# Side-chain requirements at an antibody interface with a Bacillus CdiI domain

A helical surface that mixes charged and nonpolar side chains poses a chemical problem: a binder must cover the nonpolar groups while replacing the water it strips from the charges. Here that surface belonged to a CdiI immunity protein domain-containing protein from Bacillus, and the binder was an antibody Fv. Nothing was measured in a laboratory; the structures were predicted, and each effect was judged by the model's score for the interface.

Target sequence: MSEEFTLDKFKYFLECYFNPSMDYSDITDLAEEYRKDESVLNIKKFLYELLEIKNKEQWNAANIVIREHGMRNLNQEQIKQMVNSLIRVLNRS

Starting design: VH: QVQLVQSGAEVKKPGSSVKVSCKASGGTSNVLGYHWVRQAPGQGLEWMGEISPRLGILDYNQRFKGRVTITADESTSTAYMELSSLRSEDTAVYYCARELLISNSGLDTIWGQGTLVTVSS VL: DIVMTQTPLSLSVTPGQPASISCRSSQSLLSKNGDSQLHWYLQKPGQSPQLLIYEASNRASGVPDRFSGSGSGTDFTLKISRVEAEDVGVYYCMQNLTRPSTFGQGTKLEIK

A model of the two together, with the target as the first chain:
């Protein structure tokens, strides 16, 4: 059994903010909604997950989560752009 | 084993500044941030602010606005808190605390031993 | 700022007996995802604070199961099912739903 991080905050975002009718161009607006509505601690946990994906190049793990919880097939460049956009918006004070 | 070791006690005059260091002696990738909390003699705990270099977070309690500066040096795993324009009511023990993410969603904290700062003329 | 109010401010307990500490917040601590941003700390005599309970009801690592937390919204309780000598100290509730994070005034627990 792997000791990998489970991306629980990313799953929650994909399930509750990024519904199937949304497209890639909505990410900044959805991240802003998340930043406004969610607790400081949950934002920090989500940022932690996103930075683990980016810094450890966990793009395959992200892809699986996006497919299963966001109901999308994104290519690797789209996944990188999504993760970078989320980090940029959630990192704003 | 992870420990936070703070710099030693200081005696300061009103109007001066103090900078307290907090060095982590066991690196870990699960750190959510460093908090600074103070405790005046016989009193409760007061949150001063936090820094998370990894997450890009820096935030202050507004009651200290303009007097507190929190920084970190990732190369030495050390956080710093500087309080300027010291007053006698700033006499307190200053704690750093490391916030940790455990088992993907759990939370823990590890606290330094505290640094007594005494402000007297 | 969210005001955190603890009751009682002091209590004396016979070893082996239960203890209960209340914490009330000036506004709801419930986050959008359903967890409560309320935490409990113990500061033993001469020591730094240590986390006991996070998000209202979860025990931190190494915390004995005689400690439990409950509540949501604005009303929270820390219970110790059987107080032991090592449980003496000051208990603080703390919220981190919004900045600044704020603590209750503390509850001193003593053994009688």
């Amino acid at each position: 059994m792997s000791e990998e991080f489970t991306l629980d905050k990313f799953k929650y975002f994909l399930e509750c903010y990024f519904n199937p009718s949304m497209d890639y161009s909505d990410i900044t607006d959805l991240a802003e909604e998340y930043r406004k509505d969610e607790s400081v601690l949950n934002i920090k946990k989500f940022l932690y997950e996103l930075l683990e994906i980016k810094n450890k190049e966990q793009w395959n793990a992200a892809n699986i989560v996006i497919r299963e919880h966001g109901m999308r097939n994104l290519n690797q460049e789209q996944i990188k752009q999504m993760v970078n956009s989320l980090i940029r918006v959630l990192n704003r004070s | 084993q992870v420990q936070l070791v703070q710099s030693g006690a200081e005696v300061k005059k009103p109007g001066s500044s103090v900078k307290v260091s907090c060095k982590a002696s066991g690196g870990t990738s699960n750190v959510l941030g460093y908090h600074w909390v103070r405790q005046a003699p016989g009193q409760g705990l007061e949150w001063m602010g936090e820094i998370s270099p990894r997450l890009g977070i820096l935030d202050y309690n507004q009651r200290f606005k303009g007097r507190v500066t929190i920084t970190a040096d990732e190369s030495t795993s050390t956080a710093y808190m500087e309080l300027s324009s010291l007053r006698s009511e700033d006499t307190a023990v200053y704690y750093c605390a490391r916030e940790l993410l455990i088992s993907n969603s759990g939370l823990d904290t590890i606290w330094g031993q505290g640094t007594l700062v005494t402000v007297s003329s | 700022d969210i005001v955190m109010t603890q009751t009682p401010l002091s209590l004396s307990v016979t070893p082996g007996q239960p203890a209960s500490i209340s914490c009330r917040s000036s506004q709801s601590l419930l986050s959008k995802n359903g967890d409560s941003q309320l935490h409990w700390y113990l500061q033993k005599p001469g020591q730094s604070p240590q986390l006991l309970i996070y998000e209202a009801s979860n025990r931190a690592s190494g915390v004995p199961d005689r400690f439990s937390g409950s509540g949501s919204g604005t009303d929270f309780t820390l219970k110790i099912s059987r107080v032991e000598a090592e449980d003496v100290g000051v208990y603080y509730c703390m919220q981190n739903l919004t900045r600044p994070s704020t603590f209750g005034q503390g509850t001193k627990l003593e053994i009688k």

Numbering is sequential along each chain. Binder residues carry the prefix VH or VL, and unprefixed residues belong to the target. In the starting model, VH lay along the helix bearing Lys44, Tyr48 and Glu52, while VL covered its beginning and the adjoining Glu38–Ser39 loop. Each mutant was made from the incumbent, the best design at that point, and compared with it.

## VH along the target helix

VH L107Y left predicted affinity about the same. Leucine and tyrosine at this CDR-H3 position both rested against Leu41, so the ring apparently added little, and the starting design was kept.

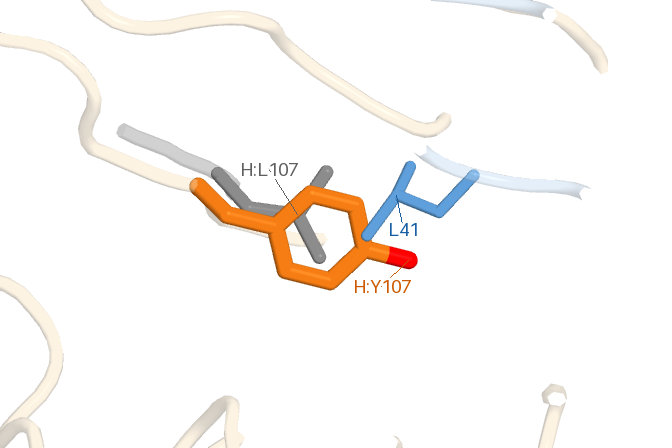
VH L107Y beside target Leu41, with the old side chain gray, the new one orange and the target blue. In every panel, a dashed line is a polar contact in that particular model; the text follows the consensus of the predictions, so the two can differ.

VH I57R was predicted to boost binding and became the incumbent. The CDR-H2 isoleucine had lain against Lys44, whereas arginine reached Leu47 and Asn91 and hydrogen-bonded to the backbone of Leu90 and Arg92. Its length and hydrogen-bond donors probably suited the carbonyls near the target's C-terminus.

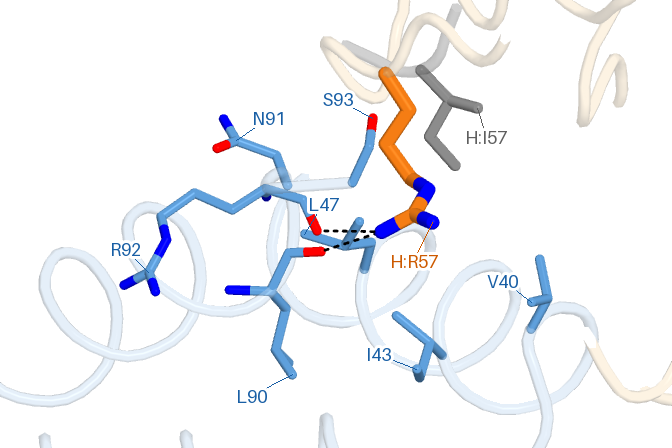
VH I57R with target Leu47, Leu90, Asn91 and Arg92.

## Around Asn42, Lys44 and Lys45

Predicted affinity decreased with VH S105M + VL E55D. The CDR-H3 methionine preserved a backbone hydrogen bond to Lys45 and added packing against Lys9 and Lys45, but the shorter CDR-L2 acid lost its Lys45 salt bridge. That loss was a plausible cause, although neither mutation was tested alone.

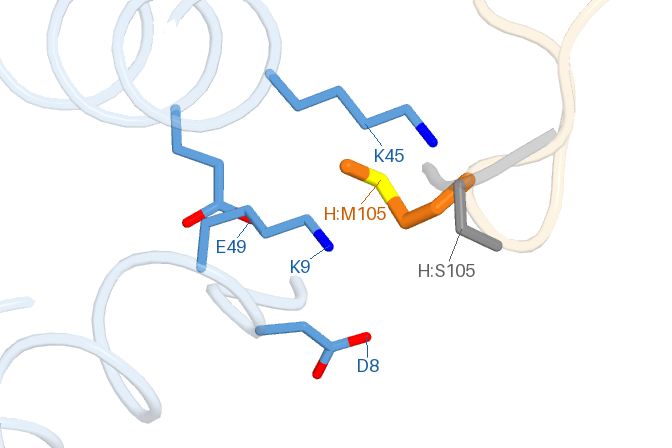
VH S105M with target Lys9 and Lys45.

VL D35Y was expected to reduce affinity sharply. The CDR-L1 aspartate had only grazed Asn42, and the mutant could not be placed reliably on the target, leaving no contacts to explain the decline.

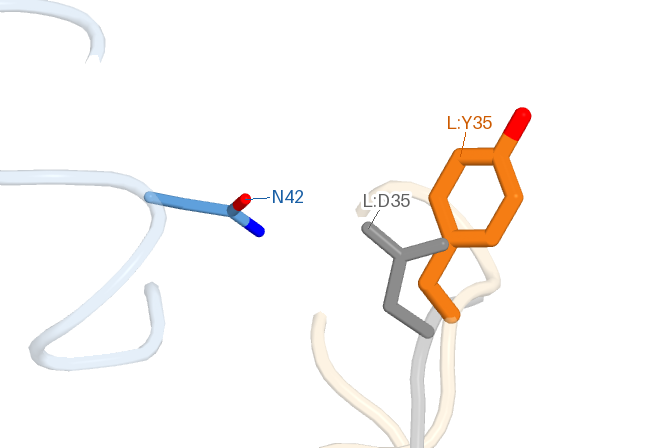
VL D35Y with target Asn42.

VH H35W was inferior by the score. Both residues at this CDR-H1 position made only marginal contact with Lys44. A salt bridge from VL Lys32 to Glu33 disappeared elsewhere, so the bulky indole may have acted indirectly.

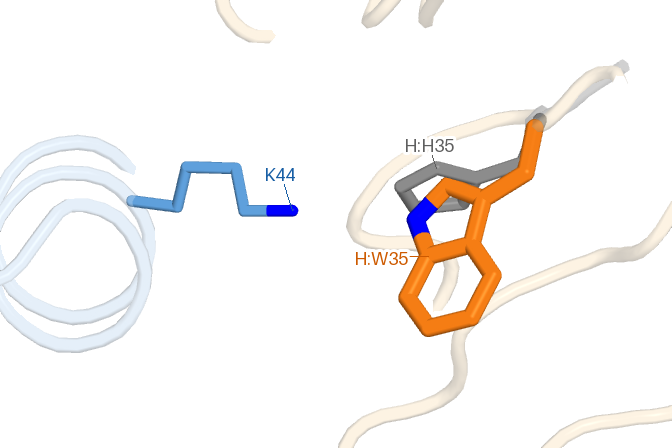
VH H35W with target Lys44.

VH D59Y + VL S31I was predicted to diminish binding. Tyrosine in CDR-H2 gave up the aspartate's hydrogen bond to Ser93 and found no lasting partner, while nearby VH Leu55 and VH Arg57 lost packing against Tyr48 and Leu47, respectively. The CDR-L1 isoleucine met Ser39 more closely than serine had, apparently without compensating.

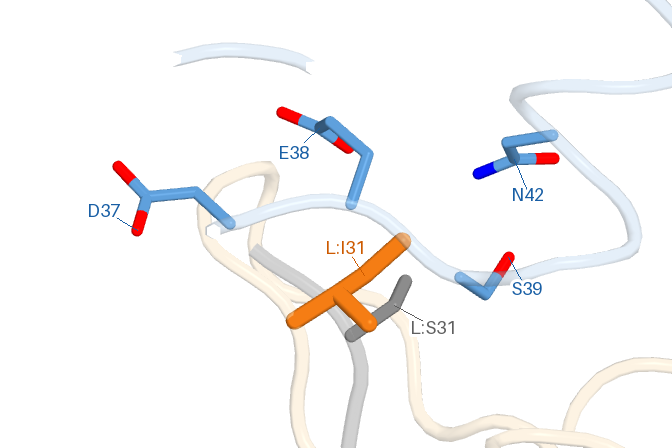
VL S31I with target Ser39 and Asn42.

A large decrease in predicted affinity followed VH E99Y + VL N33D. The CDR-H3 glutamate had formed a salt bridge with Lys44, and the CDR-L1 asparagine had touched Tyr12 and hydrogen-bonded to Asn42. No dependable pose emerged, so the cost of removing a partner for Lys44, or of placing an acid near Glu38, remained conjecture.

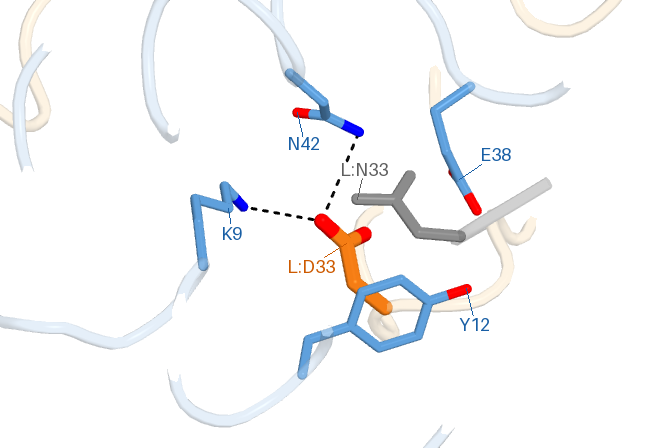
VL N33D with target Tyr12, Glu38 and Asn42.

## The Glu38–Ser39 loop and its surroundings

With VL Q37E + VL L97Y, predicted affinity increased, and both mutations joined VH I57R in the incumbent. The CDR-L1 glutamate retained glutamine's packing against Ser39 and Leu41 and added hydrogen bonds to Ser39 and Asn42. The CDR-L3 tyrosine stayed against Ser39 and gained a main-chain hydrogen bond with Val40. VL Ser31 also acquired bonds to Glu38 and the Ser39 backbone, suggesting that the pair tightened a shared polar network.

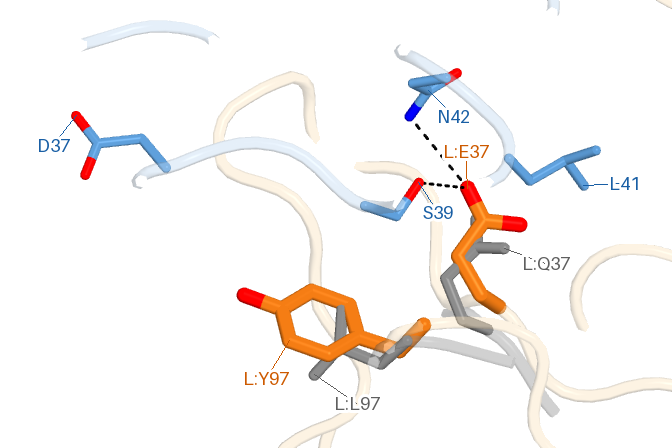
VL Q37E + VL L97Y with target Ser39, Leu41 and Asn42.

VH E99D + VL S31A was expected to reduce affinity. Aspartate kept the charge but no longer bridged to Lys44, presumably for lack of reach. Alanine removed the serine hydroxyl, and the hydrogen bonds to Glu38, Ser39 and Asn42 went with it. Either loss could have been responsible.

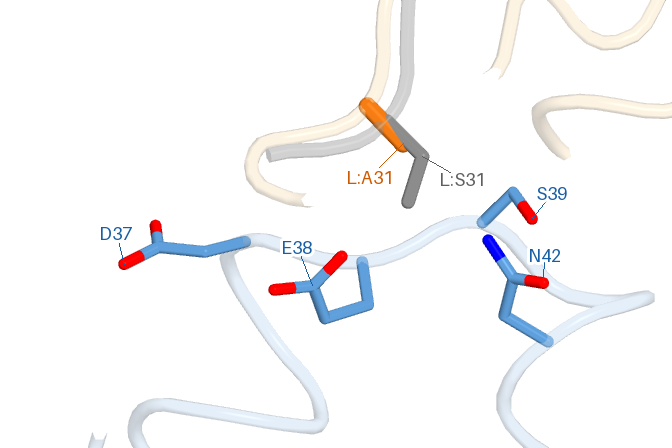
VL S31A with target Glu38, Ser39 and Asn42.

VH Y34V + VL K32R was comparable to the incumbent by the score and was not retained. Neither residue at VH position 34 engaged the target steadily. The CDR-L1 arginine kept lysine's Asp37 salt bridge and added one to Glu33, along with packing against Tyr17 and Glu38, while VH Ser29 lost its bond to Tyr48.

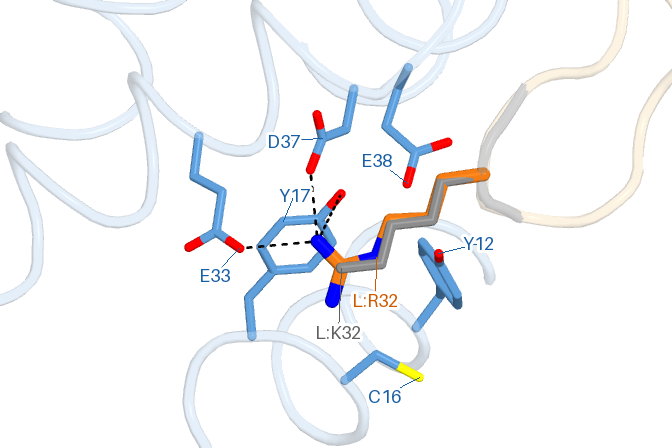
VL K32R with target Tyr17, Glu33, Asp37 and Glu38.

VH R54L + VL S31N was predicted to diminish binding greatly. In CDR-H2, leucine surrendered arginine's Glu52 salt bridge and Tyr48 packing, and merely brushed Leu51. Asparagine kept only the Asn42 bond of the serine it replaced, and neighbouring CDR-L1 residues lost backbone hydrogen bonds. Disruption at two separate patches may have accounted for the size of the effect.

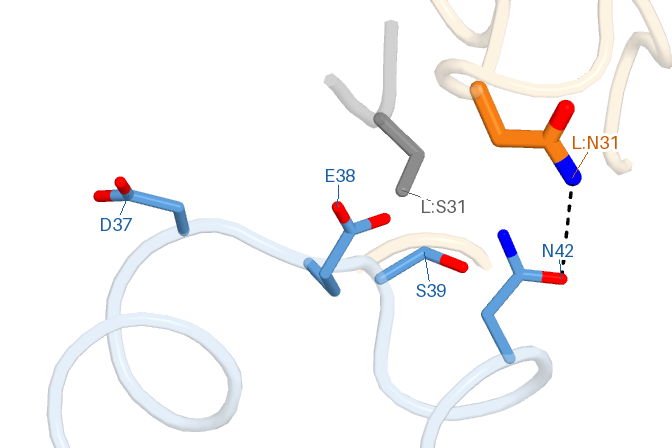
VL S31N with target Glu38, Ser39 and Asn42.

Predicted affinity also decreased with VL Y97S. Serine scarcely reached Ser39 or Val40, the main-chain bond to Val40 vanished, and VL Ser31 lost its hold on Glu38 and Ser39. The ring therefore seemed to support the surrounding network, although this did not establish how much of the earlier gain came from VL L97Y.

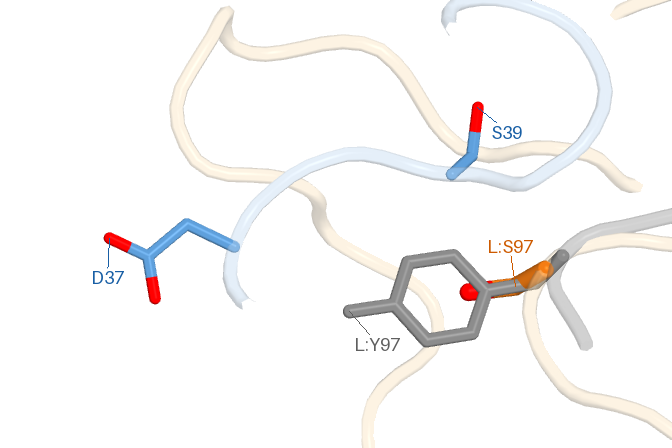
VL Y97S with target Asp37 and Ser39.

## The rim and the Leu47–Tyr48 patch

VH N104S + VL K32R made no appreciable difference to predicted affinity, and the incumbent stood. The CDR-H3 serine held the hydrogen bond to Asp8 but lost that to Thr6. Arginine again reached Glu33 and Tyr17, and again the added contacts came without a net gain.

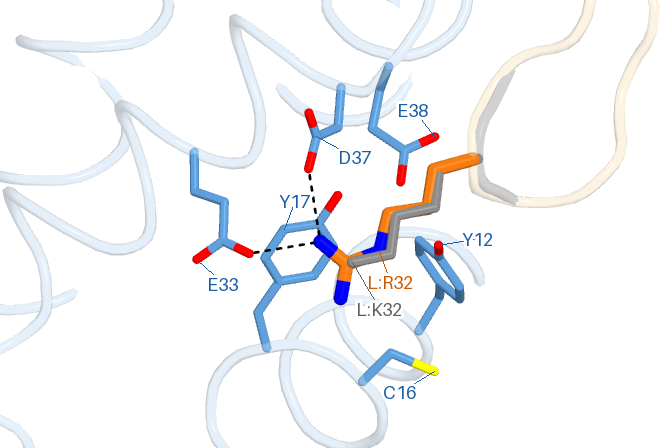
VL K32R with target Tyr17, Glu33 and Asp37.

By the score, VH L55D + VL D35E was inferior. The CDR-H2 leucine had covered Lys44, Leu47 and Tyr48; aspartate retained only Leu47 and added a backbone bond to Asn91. In CDR-L1, the longer acid exchanged an Asn42 hydrogen bond for a Lys9 salt bridge. A carboxylate on a nonpolar patch was probably costly, but the two effects were not separated.

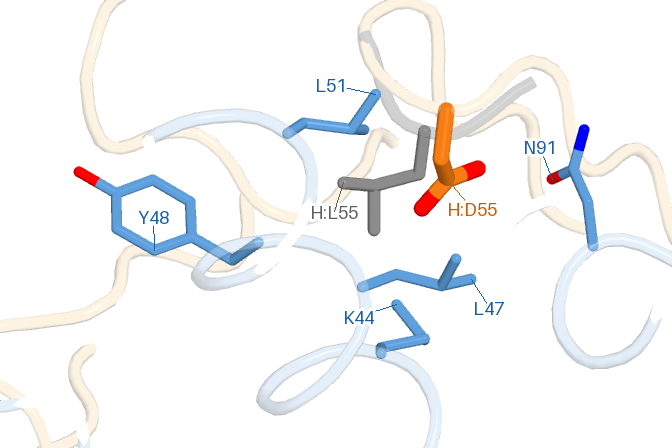
VH L55D with target Lys44, Leu47, Tyr48 and Asn91.

VH R57M + VH L101A was expected to leave affinity roughly unchanged and was not adopted. Methionine lost arginine's bond to the Leu90 backbone but lay against Lys44 and Leu47, while the CDR-H3 alanine kept contact with Tyr48 and released Lys45. Arginine thus appeared replaceable in this pairing, perhaps because another long, flexible side chain could serve.

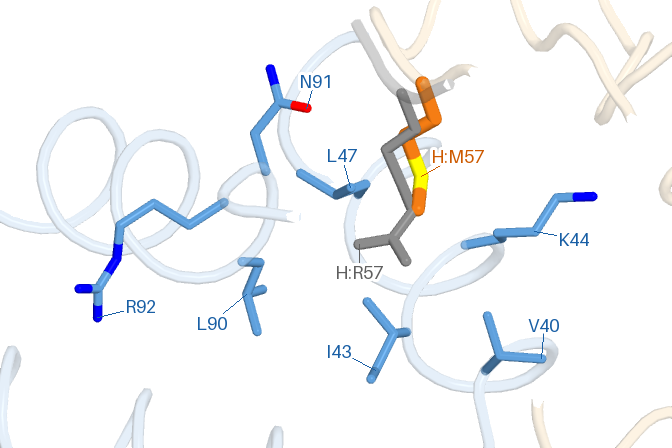
VH R57M with target Lys44, Leu47, Leu90 and Asn91.

Predicted binding held about level with VH S29E, which was not carried forward. This CDR-H1 position traded a backbone hydrogen bond to Tyr48 for a salt bridge with Lys56. The new carboxylate also approached Glu52, so attraction and repulsion may have cancelled.

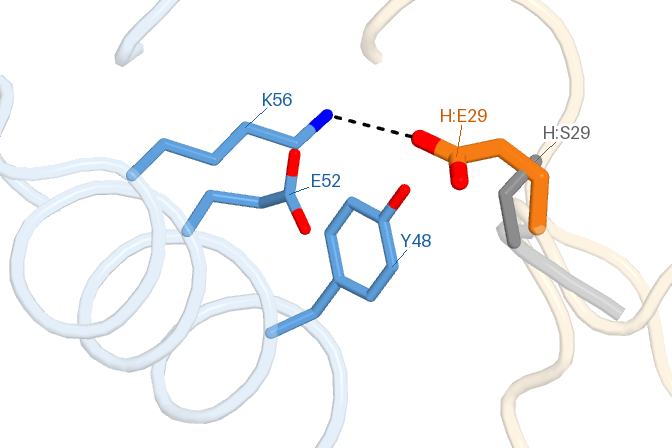
VH S29E with target Tyr48, Glu52 and Lys56.

VH N104S alone was on a par with the incumbent by the score and did not replace it. Asparagine's hydrogen bonds to Thr6 and Asp8 gave way to glancing contacts, suggesting that those bonds contributed little.

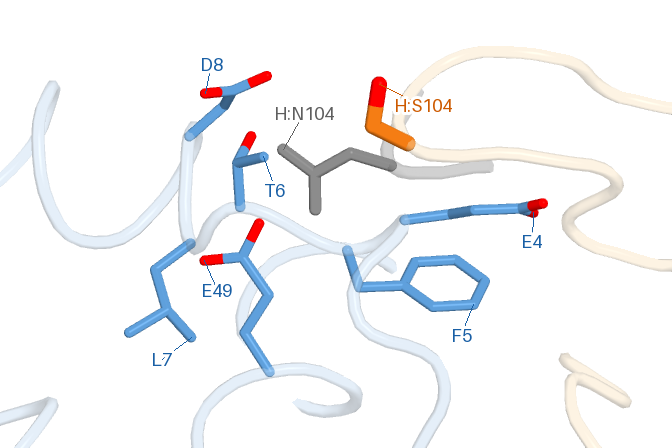
VH N104S with target Phe5, Thr6 and Asp8.

## The interface as a whole

The best design combined VH I57R + VL Q37E + VL L97Y. It was far superior to the starting design by the score, and its interface was predicted with confidence.

Final design: VH: QVQLVQSGAEVKKPGSSVKVSCKASGGTSNVLGYHWVRQAPGQGLEWMGEISPRLGRLDYNQRFKGRVTITADESTSTAYMELSSLRSEDTAVYYCARELLISNSGLDTIWGQGTLVTVSS VL: DIVMTQTPLSLSVTPGQPASISCRSSQSLLSKNGDSELHWYLQKPGQSPQLLIYEASNRASGVPDRFSGSGSGTDFTLKISRVEAEDVGVYYCMQNYTRPSTFGQGTKLEIK

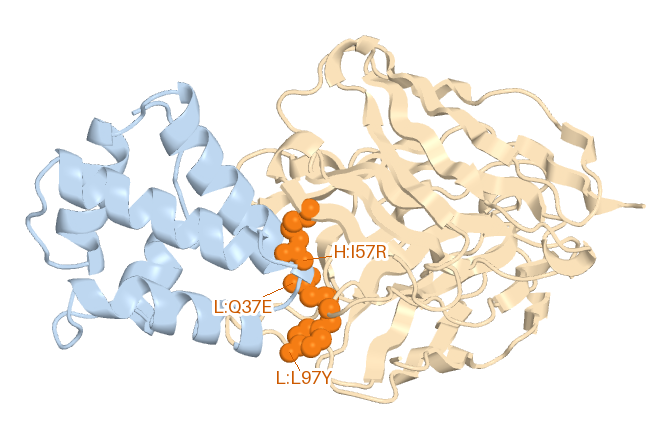
The final complex, with the target pale blue, the binder pale orange and the side chains changed by VH I57R + VL Q37E + VL L97Y as orange spheres.

Along the helix, the predictions favored nonpolar cover flanked by long charged side chains: VH Leu55 over Leu47 and Tyr48, VH Arg54 opposite Glu52, VH Glu99 at Lys44 and VL Glu55 at Lys45. These preferences were inferred from paired mutations. VH position 57 was better served by arginine than isoleucine, with methionine a possible alternative. Around Ser39 and Asn42, the models favored a hydrogen-bond network built from a small hydroxyl at VL position 31, glutamate at VL position 37 and tyrosine at VL position 97.

The predictions argued against shortening the acids that reached the lysines, putting an acid on the Leu47–Tyr48 patch, shrinking VL Tyr97, or introducing a bulky aromatic at position 35 of either chain. Every mutant that replaced VL Ser31 or VL Asn33 also fared worse, though always alongside another mutation. Extra salt bridges at the rim, to Glu33 or Lys56, brought no evident gain in predicted affinity.